Mutating a nanobody against BolA

The target is the cell division protein BolA from Gammaproteobacteria: MEIDDVKNLIVRQVPDAEIYVQGEGCNFSVDVISESFSGISKLNRQKKVLSAIKDQLATGEIHAMSVKAFTPEEWKALTLVSIQ

The starting binder is a 120-residue nanobody: QVQLQESGGGLVQAGGSLRLSCAASGSTSSIIAMGWYRQAPGKQRELVAHSFNGGSTIYADSVKGRFTISRDNAKNTVYLQMNSLKPEDTAVYYCNAVQLLPFVRVYHYWGQGTQVTVSS

Predicted structure:
């Protein structure tokens, strides 16, 4: 299953998202950035993203997916350098 | 591995302008943000401006309205247009690139720095 296929599935559930997919074969690491996650718990964010690929998990097209979901503000804070 | 090369630094009179460039080469496909930090003698390195893949930017309060960051993704190059320069802007300016790694890890690459000196 290709990276672009994974991105397209996730966009169905989170249409405005900036999505980063890394992995090969059937194991993927996904970071999803969307303002729509504002006010939503980390668990419920993960559930929303994972719901997009439930069928592929069931068929084995995807064996494992690690999901991290962020608001844009949370994402920026993670990527900036923390000076000592 | 990512290599960063800064250029465009130099000596300029207060009120003048400089344009810094930073070209990224190597394994650039996973870079998600590029930006500029600076360090004056005796001070800690501080953020100047940062550009993110989603198109958003961040500026330090001290440079807002004077500096503009821009990015050419096709060339993996980030630019800093510095206008209305002040002696306080004197520092070594470092390019930074942020590489995304699996499981929300990031790795930072740094250039060697380019000196900007603003005389009064």
């Amino acid at each position: 299953m290709e990276i672009d296929d994974v991105k397209n599935l996730i966009v169905r559930q989170v249409p405005d998202a900036e999505i980063y997919v890394q992995g090969e074969g059937c194991n993927f690491s996904v970071d999803v950035i969307s303002e729509s996650f504002s006010g939503i718990s980390k668990l419920n964010r993960q559930k929303k993203v994972l719901s997009a690929i439930k069928d592929q998990l069931a068929t084995g097209e995807i064996h494992a997916m690690s999901v991290k979901a962020f608001t844009p503000e949370e994402w920026k804070a993670l990527t900036l350098v923390s000076i000592q | 591995q990512v290599q960063l090369q800064e250029s465009g630094g130099g000596l300029v009179q207060a009120g003048g302008s400089l344009r810094l460039s930073c070209a990224a080469s190597g394994s650039t496909s996973s870079i998600i943000a590029m930006g500029w930090y600076r360090q004056a003698p005796g001070k800690q390195r501080e953020l100047v401006a940062h550009s993110f893949n989603g198109g958003s930017t961040i500026y330090a309060d001290s440079v807002k309205g004077r500096f503009t960051i821009s990015r050419d993704n096709a060339k993996n190059t980030v630019y800093l247009q510095m206008n209305s320069l002040k002696p306080e802007d004197t520092a070594v300016y470092y390019c930074n690139a942020v590489q995304l790694l699996p499981f929300v890890r990031v790795y930072h690459y740094w250039g060697q720095g380019t000196q900007v000196t603003v005389s009064s």

The site spans BolA's strands, including Glu18, Tyr20 and Gln22, and a helical stretch from Trp75 to Ile83. Residues are numbered sequentially along each chain, not by an antibody scheme. All structures and changes in binding here are predicted, not measured. Each mutant is made from, and compared with, the best design so far: the template.

Given valine 106 to phenylalanine, in the binder's CDR3 loop, the model expects greatly improved binding. The starting nanobody has no reliable placement on BolA, whereas Phe106 rests against the target's Trp75, Leu78, Thr79 and Ser82. A flat ring probably covers this helical patch better than a short, branched valine. This becomes the template.

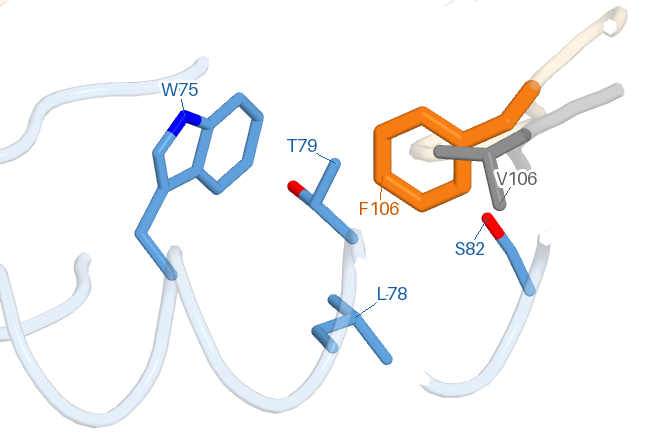
Valine 106 to phenylalanine, with the old side chain gray, the new one orange, and BolA's Trp75, Leu78, Thr79 and Ser82 blue. These views use one predicted model apiece and draw its polar contacts as dashes; the text counts only contacts that most of the models share.

With leucine 101 to glutamine and phenylalanine 106 to serine, the predicted interface becomes far weaker. The binder can no longer be placed with confidence. Leu101 only grazes BolA's Gln22, so losing the ring from the helix is the likelier cause, though the pair cannot be separated.

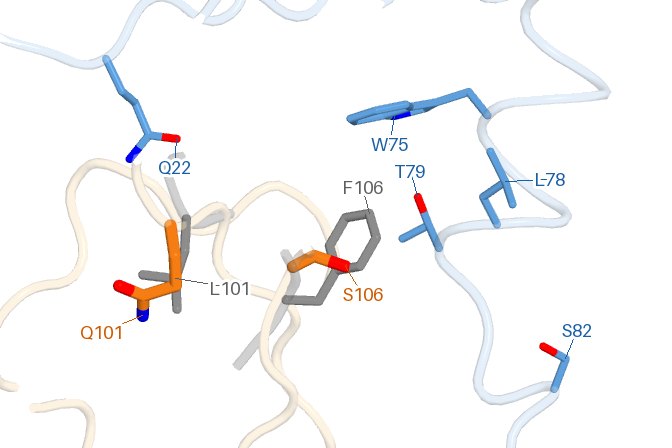
Leucine 101 to glutamine and phenylalanine 106 to serine, with BolA's Gln22, Trp75 and Thr79.

The histidine 108 to glutamine mutant's predicted affinity is roughly maintained. Glutamine keeps histidine's hydrogen bond to the backbone of BolA's Ser82 and its packing against Ile83, but gives up the other Ser82 contacts, which apparently add little. The template keeps histidine.

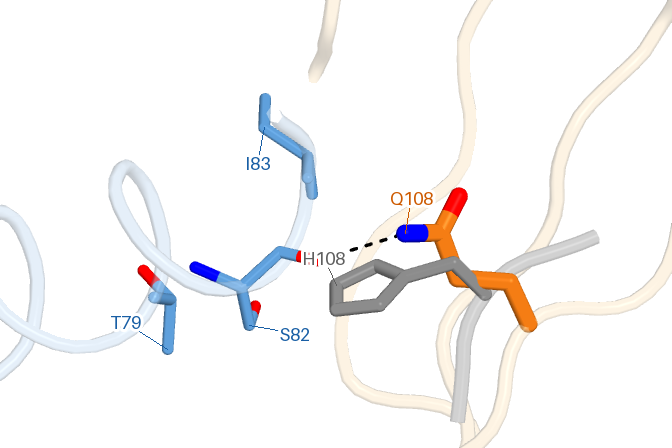
Histidine 108 to glutamine, beside BolA's Thr79, Ser82 and Ile83.

The mutant combining asparagine 53 to valine and asparagine 96 to glutamine is expected to bind far less tightly than the template. No convincing complex emerges. Valine's side chain cannot replace Asn53's hydrogen bond to BolA's Tyr20, while Asn96 only brushes the target's Ile83. Either mutation could still be responsible.

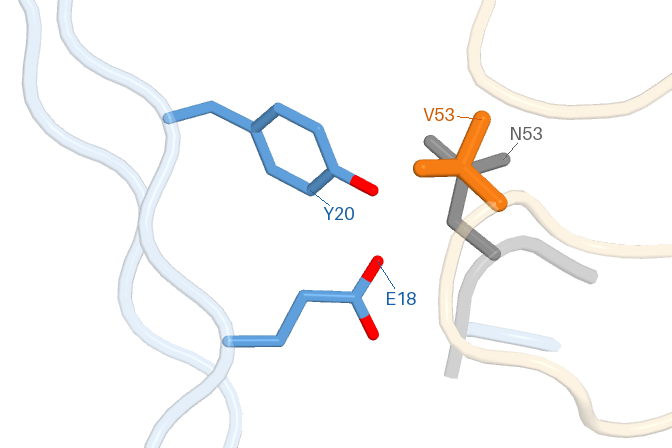
Asparagine 53 to valine, near BolA's Glu18 and Tyr20.

Carrying proline 102 to leucine, the binder is predicted to attach less firmly. This CDR3 proline lies against BolA's Gln22, which leucine hardly reaches, and the binder's Leu100 loses its backbone hydrogen bond to that same residue. Proline's rigidity may hold the loop in shape.

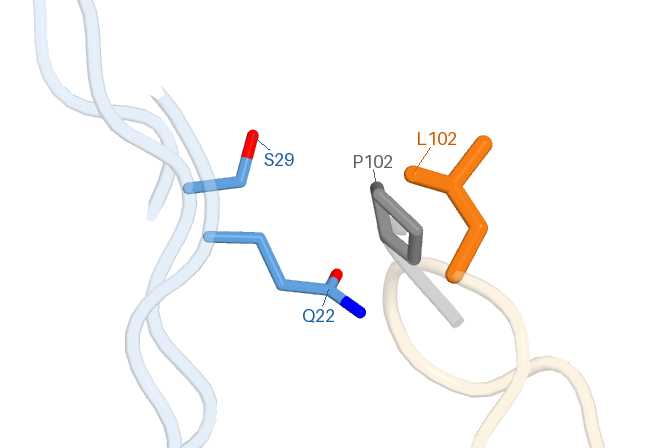
Proline 102 to leucine, with BolA's Gln22 and Ser29.

In modelled binding, leucine 100 to isoleucine plus proline 102 to lysine makes the binder inferior to the template. Ile100 still meets BolA's Tyr20 and Trp75, but the backbone hydrogen bond to Gln22 passes to the binder's Leu101. Lys102 merely skims the target's Gln22, and the binder's Phe103 loses its backbone bond to BolA's Ser29, suggesting an unsettled loop.

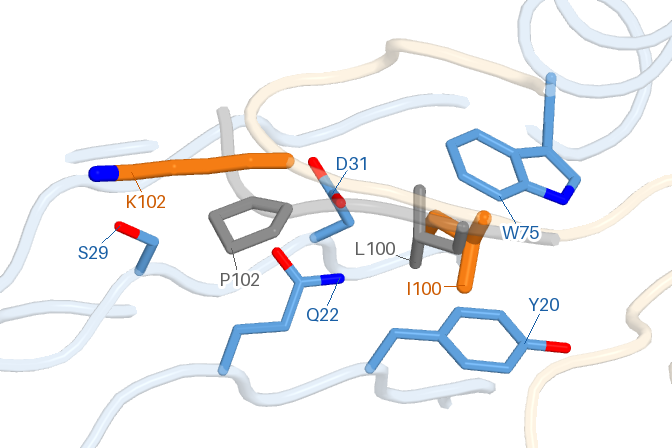
Leucine 100 to isoleucine and proline 102 to lysine, with BolA's Tyr20, Gln22, Ser29 and Trp75.

Given phenylalanine 106 to tryptophan, the model expects sharply diminished binding. Tryptophan retains BolA's Trp75, Leu78 and Thr79 but loses Ser82, and the binder's Phe52 and Val98 come away from the target's Thr79. The larger ring seems to disturb how its neighbors sit on the helix.

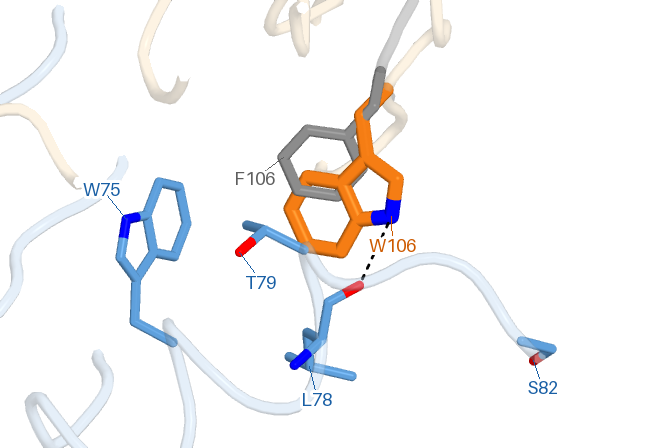
Phenylalanine 106 to tryptophan, against BolA's Trp75, Leu78, Thr79 and Ser82.

With asparagine 53 to serine, in CDR2, the predicted interface becomes weaker. Serine keeps the hydrogen bond to BolA's Tyr20 and also bonds to Glu18, so the contacts do not explain the loss. Extra hydrogen bonding is no guarantee of improvement.

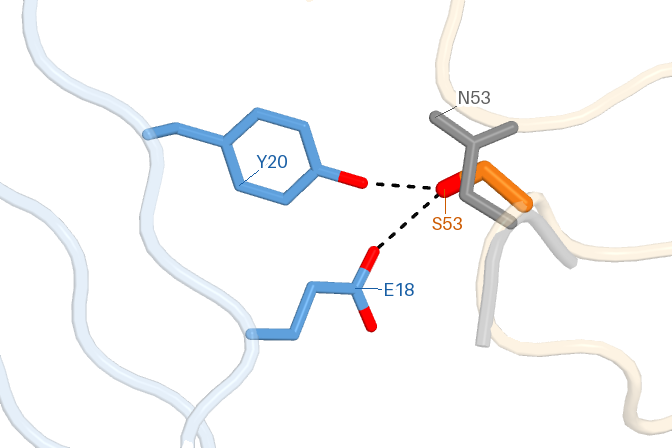
Asparagine 53 to serine, beside BolA's Glu18 and Tyr20.

For alanine 33 to methionine with leucine 101 to asparagine, computed affinity decreases. Old and new side chains alike only graze BolA, position 33 at Thr79 and position 101 at Gln22. The binder's Arg105 gains a salt bridge to the target's Asp31, but this may not make up for helix packing lost by the binder's Phe52 and Val98.

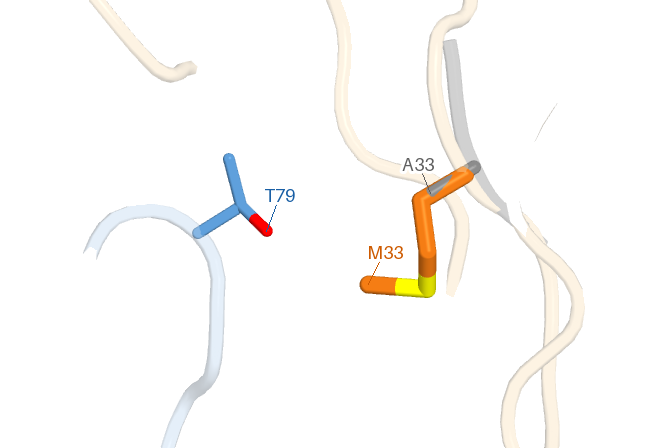
Alanine 33 to methionine, near BolA's Thr79.

The leucine 100 to methionine mutant is expected to bind far less tightly than the template. Leucine nestles against BolA's Tyr20 and Trp75 while its backbone bonds to Gln22; with methionine, the model finds no dependable arrangement. Both are hydrophobic, so leucine's branched, less flexible shape probably matters.

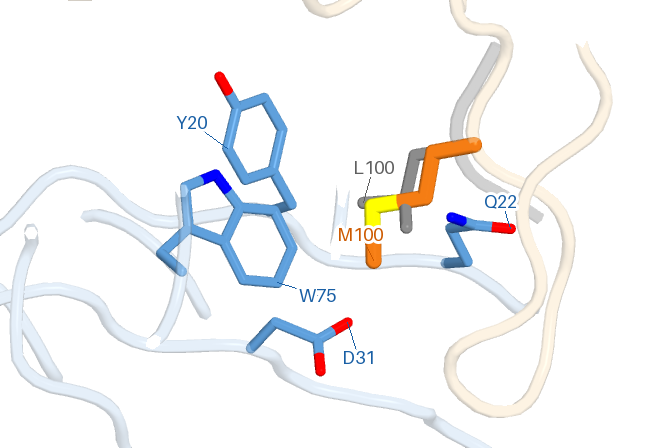
Leucine 100 to methionine, with BolA's Tyr20, Gln22, Asp31 and Trp75.

Carrying alanine 33 to serine, in CDR1, the binder is predicted to attach more firmly. Alanine scarcely reaches BolA's Thr79 and serine makes no lasting target contact, so the benefit looks indirect. The binder's Ile32 now meets that threonine, and its Tyr37 and Phe52 engage BolA's Ile83, while some packing against the target's Lys76 and Leu80 goes. Ser33 joins the template.

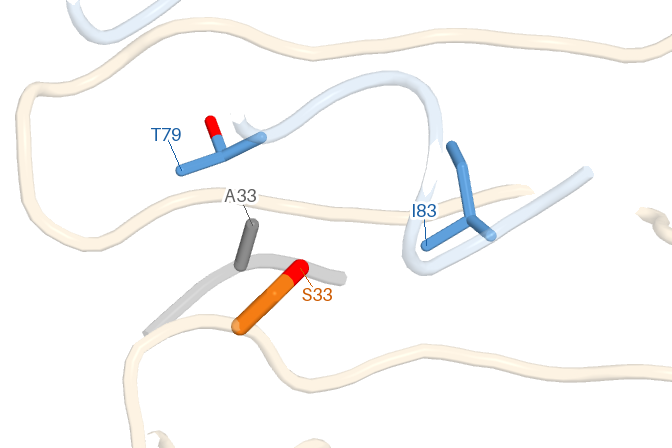
Alanine 33 to serine, near BolA's Thr79 and Ile83.

In modelled binding, isoleucine 32 to glutamine makes the binder far inferior to the template. Isoleucine lies against BolA's Tyr20 and Thr79, bridging strand and helix. Glutamine stays on the tyrosine and hydrogen bonds to it, but lets go of the threonine, and contacts with the target's Ile83 disappear elsewhere. A nonpolar bridge seems to suit this spot better.

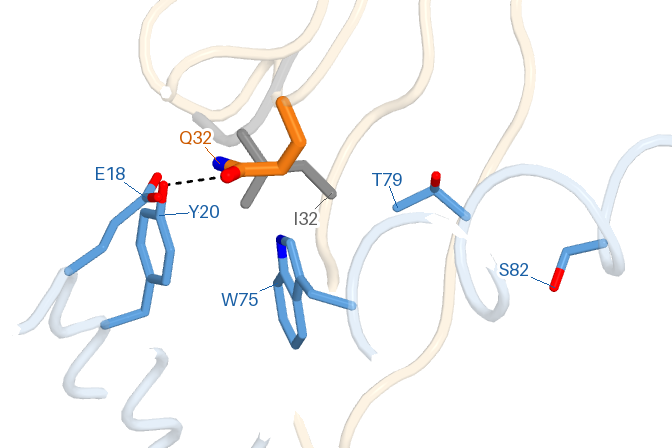
Isoleucine 32 to glutamine, with BolA's Tyr20, Trp75 and Thr79.

Given phenylalanine 106 to isoleucine, the model expects much poorer binding. In this template the ring presses on BolA's Thr79 and Ser82, whereas isoleucine only brushes Leu78 and Thr79, and the whole binder shifts. Like valine, isoleucine probably lacks the reach and flat face this patch favors.

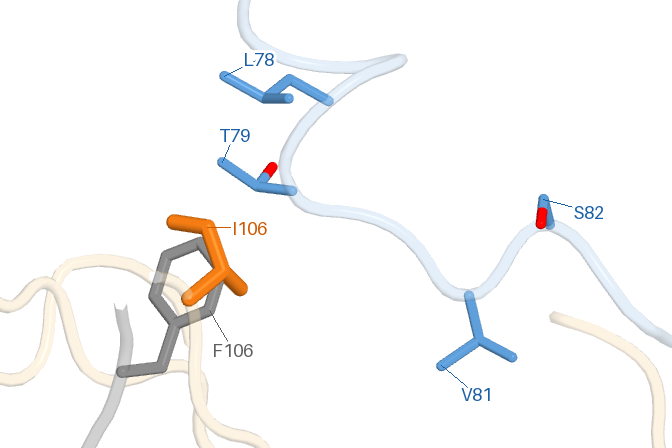
Phenylalanine 106 to isoleucine, beside BolA's Leu78, Thr79, Val81 and Ser82.

With phenylalanine 52 to tyrosine and serine 56 to valine, both in CDR2, the predicted interface becomes weaker. Tyrosine hydrogen bonds to BolA's Thr79 but trades Leu80 and Ile83 for Trp75 and Lys76, and the binder moves. Valine, like serine, touches the target's Lys76. The added hydroxyl may draw the ring off its hydrophobic partners, but neither mutation is tested alone.

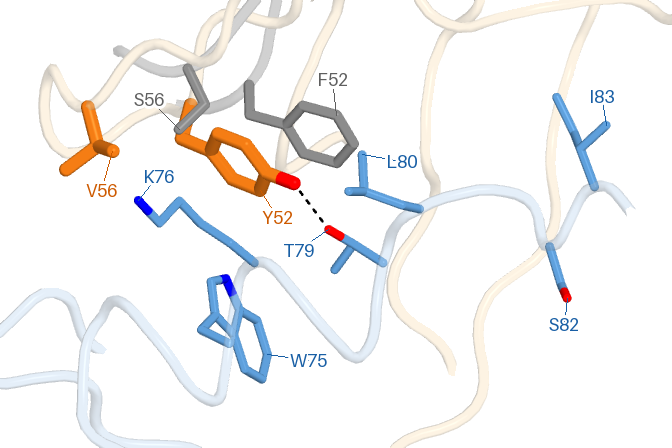
Phenylalanine 52 to tyrosine and serine 56 to valine, with BolA's Lys76, Thr79, Leu80 and Ile83.

For serine 30 to tyrosine with leucine 101 to phenylalanine, computed affinity increases. Ser30, in CDR1, has no stable partner on BolA, but tyrosine reaches Val21 and Gln22 and hydrogen bonds to the valine's backbone. Phe101, like leucine, only skims the target's Gln22. The contacts point to Tyr30, though the credit belongs to the pair, and both enter the template.

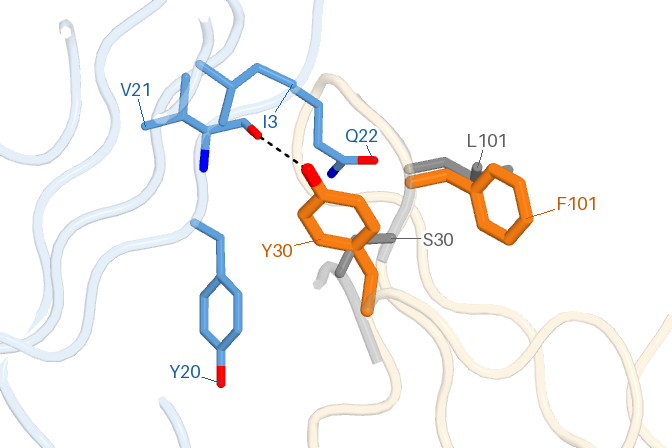
Serine 30 to tyrosine and leucine 101 to phenylalanine, with BolA's Tyr20, Val21 and Gln22.

Carrying isoleucine 58 to glutamate, in CDR2, the binder is predicted to attach more firmly. Glutamate preserves isoleucine's packing against BolA's Leu80 and adds a salt bridge to Lys76, while the binder's His50 and Asn96 settle onto the target's Ile83. The gain plausibly comes from pairing charges without sacrificing nonpolar contact. Glu58 is kept.

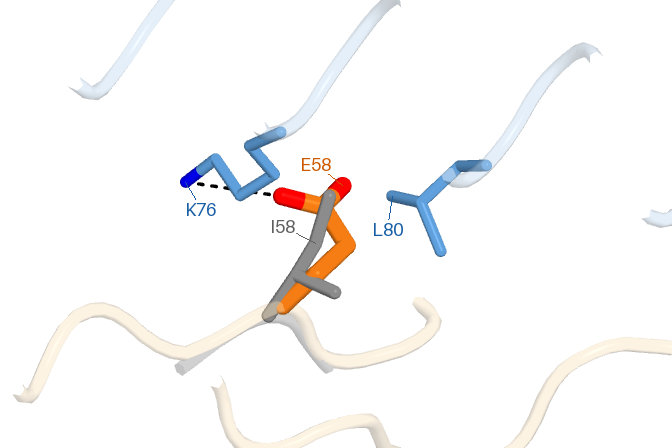
Isoleucine 58 to glutamate, beside BolA's Lys76 and Leu80.

That mutant is the best design overall, differing from the start by Tyr30, Ser33, Glu58, Phe101 and Phe106. It has a confidently modelled interface and is predicted to bind far better than the starting nanobody.

Its sequence is: QVQLQESGGGLVQAGGSLRLSCAASGSTSYIISMGWYRQAPGKQRELVAHSFNGGSTEYADSVKGRFTISRDNAKNTVYLQMNSLKPEDTAVYYCNAVQLFPFVRFYHYWGQGTQVTVSS

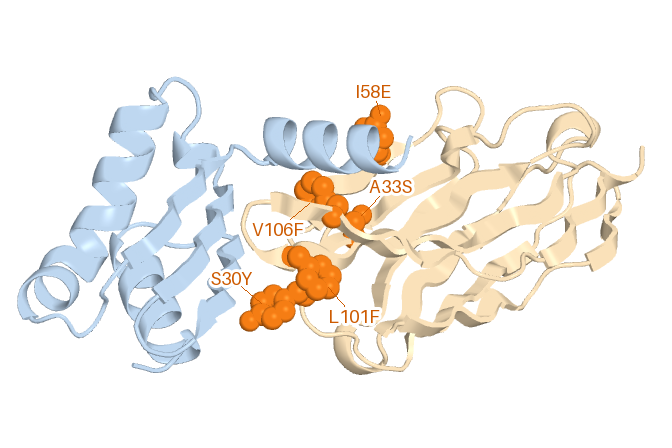
The final complex, with BolA pale blue, the binder pale orange, and side chains that differ from the start as orange spheres.

The predictions favor a binder that holds BolA's helix and strands together. On the helix, binder position 106 wants phenylalanine: valine, isoleucine and tryptophan all fare far worse. Phe52 supplies further packing, and glutamate at 58 complements the target's Lys76. Binder position 108 accepts histidine or glutamine, either of which can bond to the backbone of BolA's Ser82.

Toward the strands, the predictions favor the binder's nonpolar Ile32 and Leu100 against the target's Tyr20 and Trp75, its Asn53 bonded to that tyrosine, and its rigid Pro102 against BolA's Gln22. They also favor a small serine at binder position 33 and, as a pair, aromatic residues at 30 and 101. Avoid swapping one hydrophobic shape for another at 100 or 106, removing the loop's proline, or giving up established packing for a new polar contact.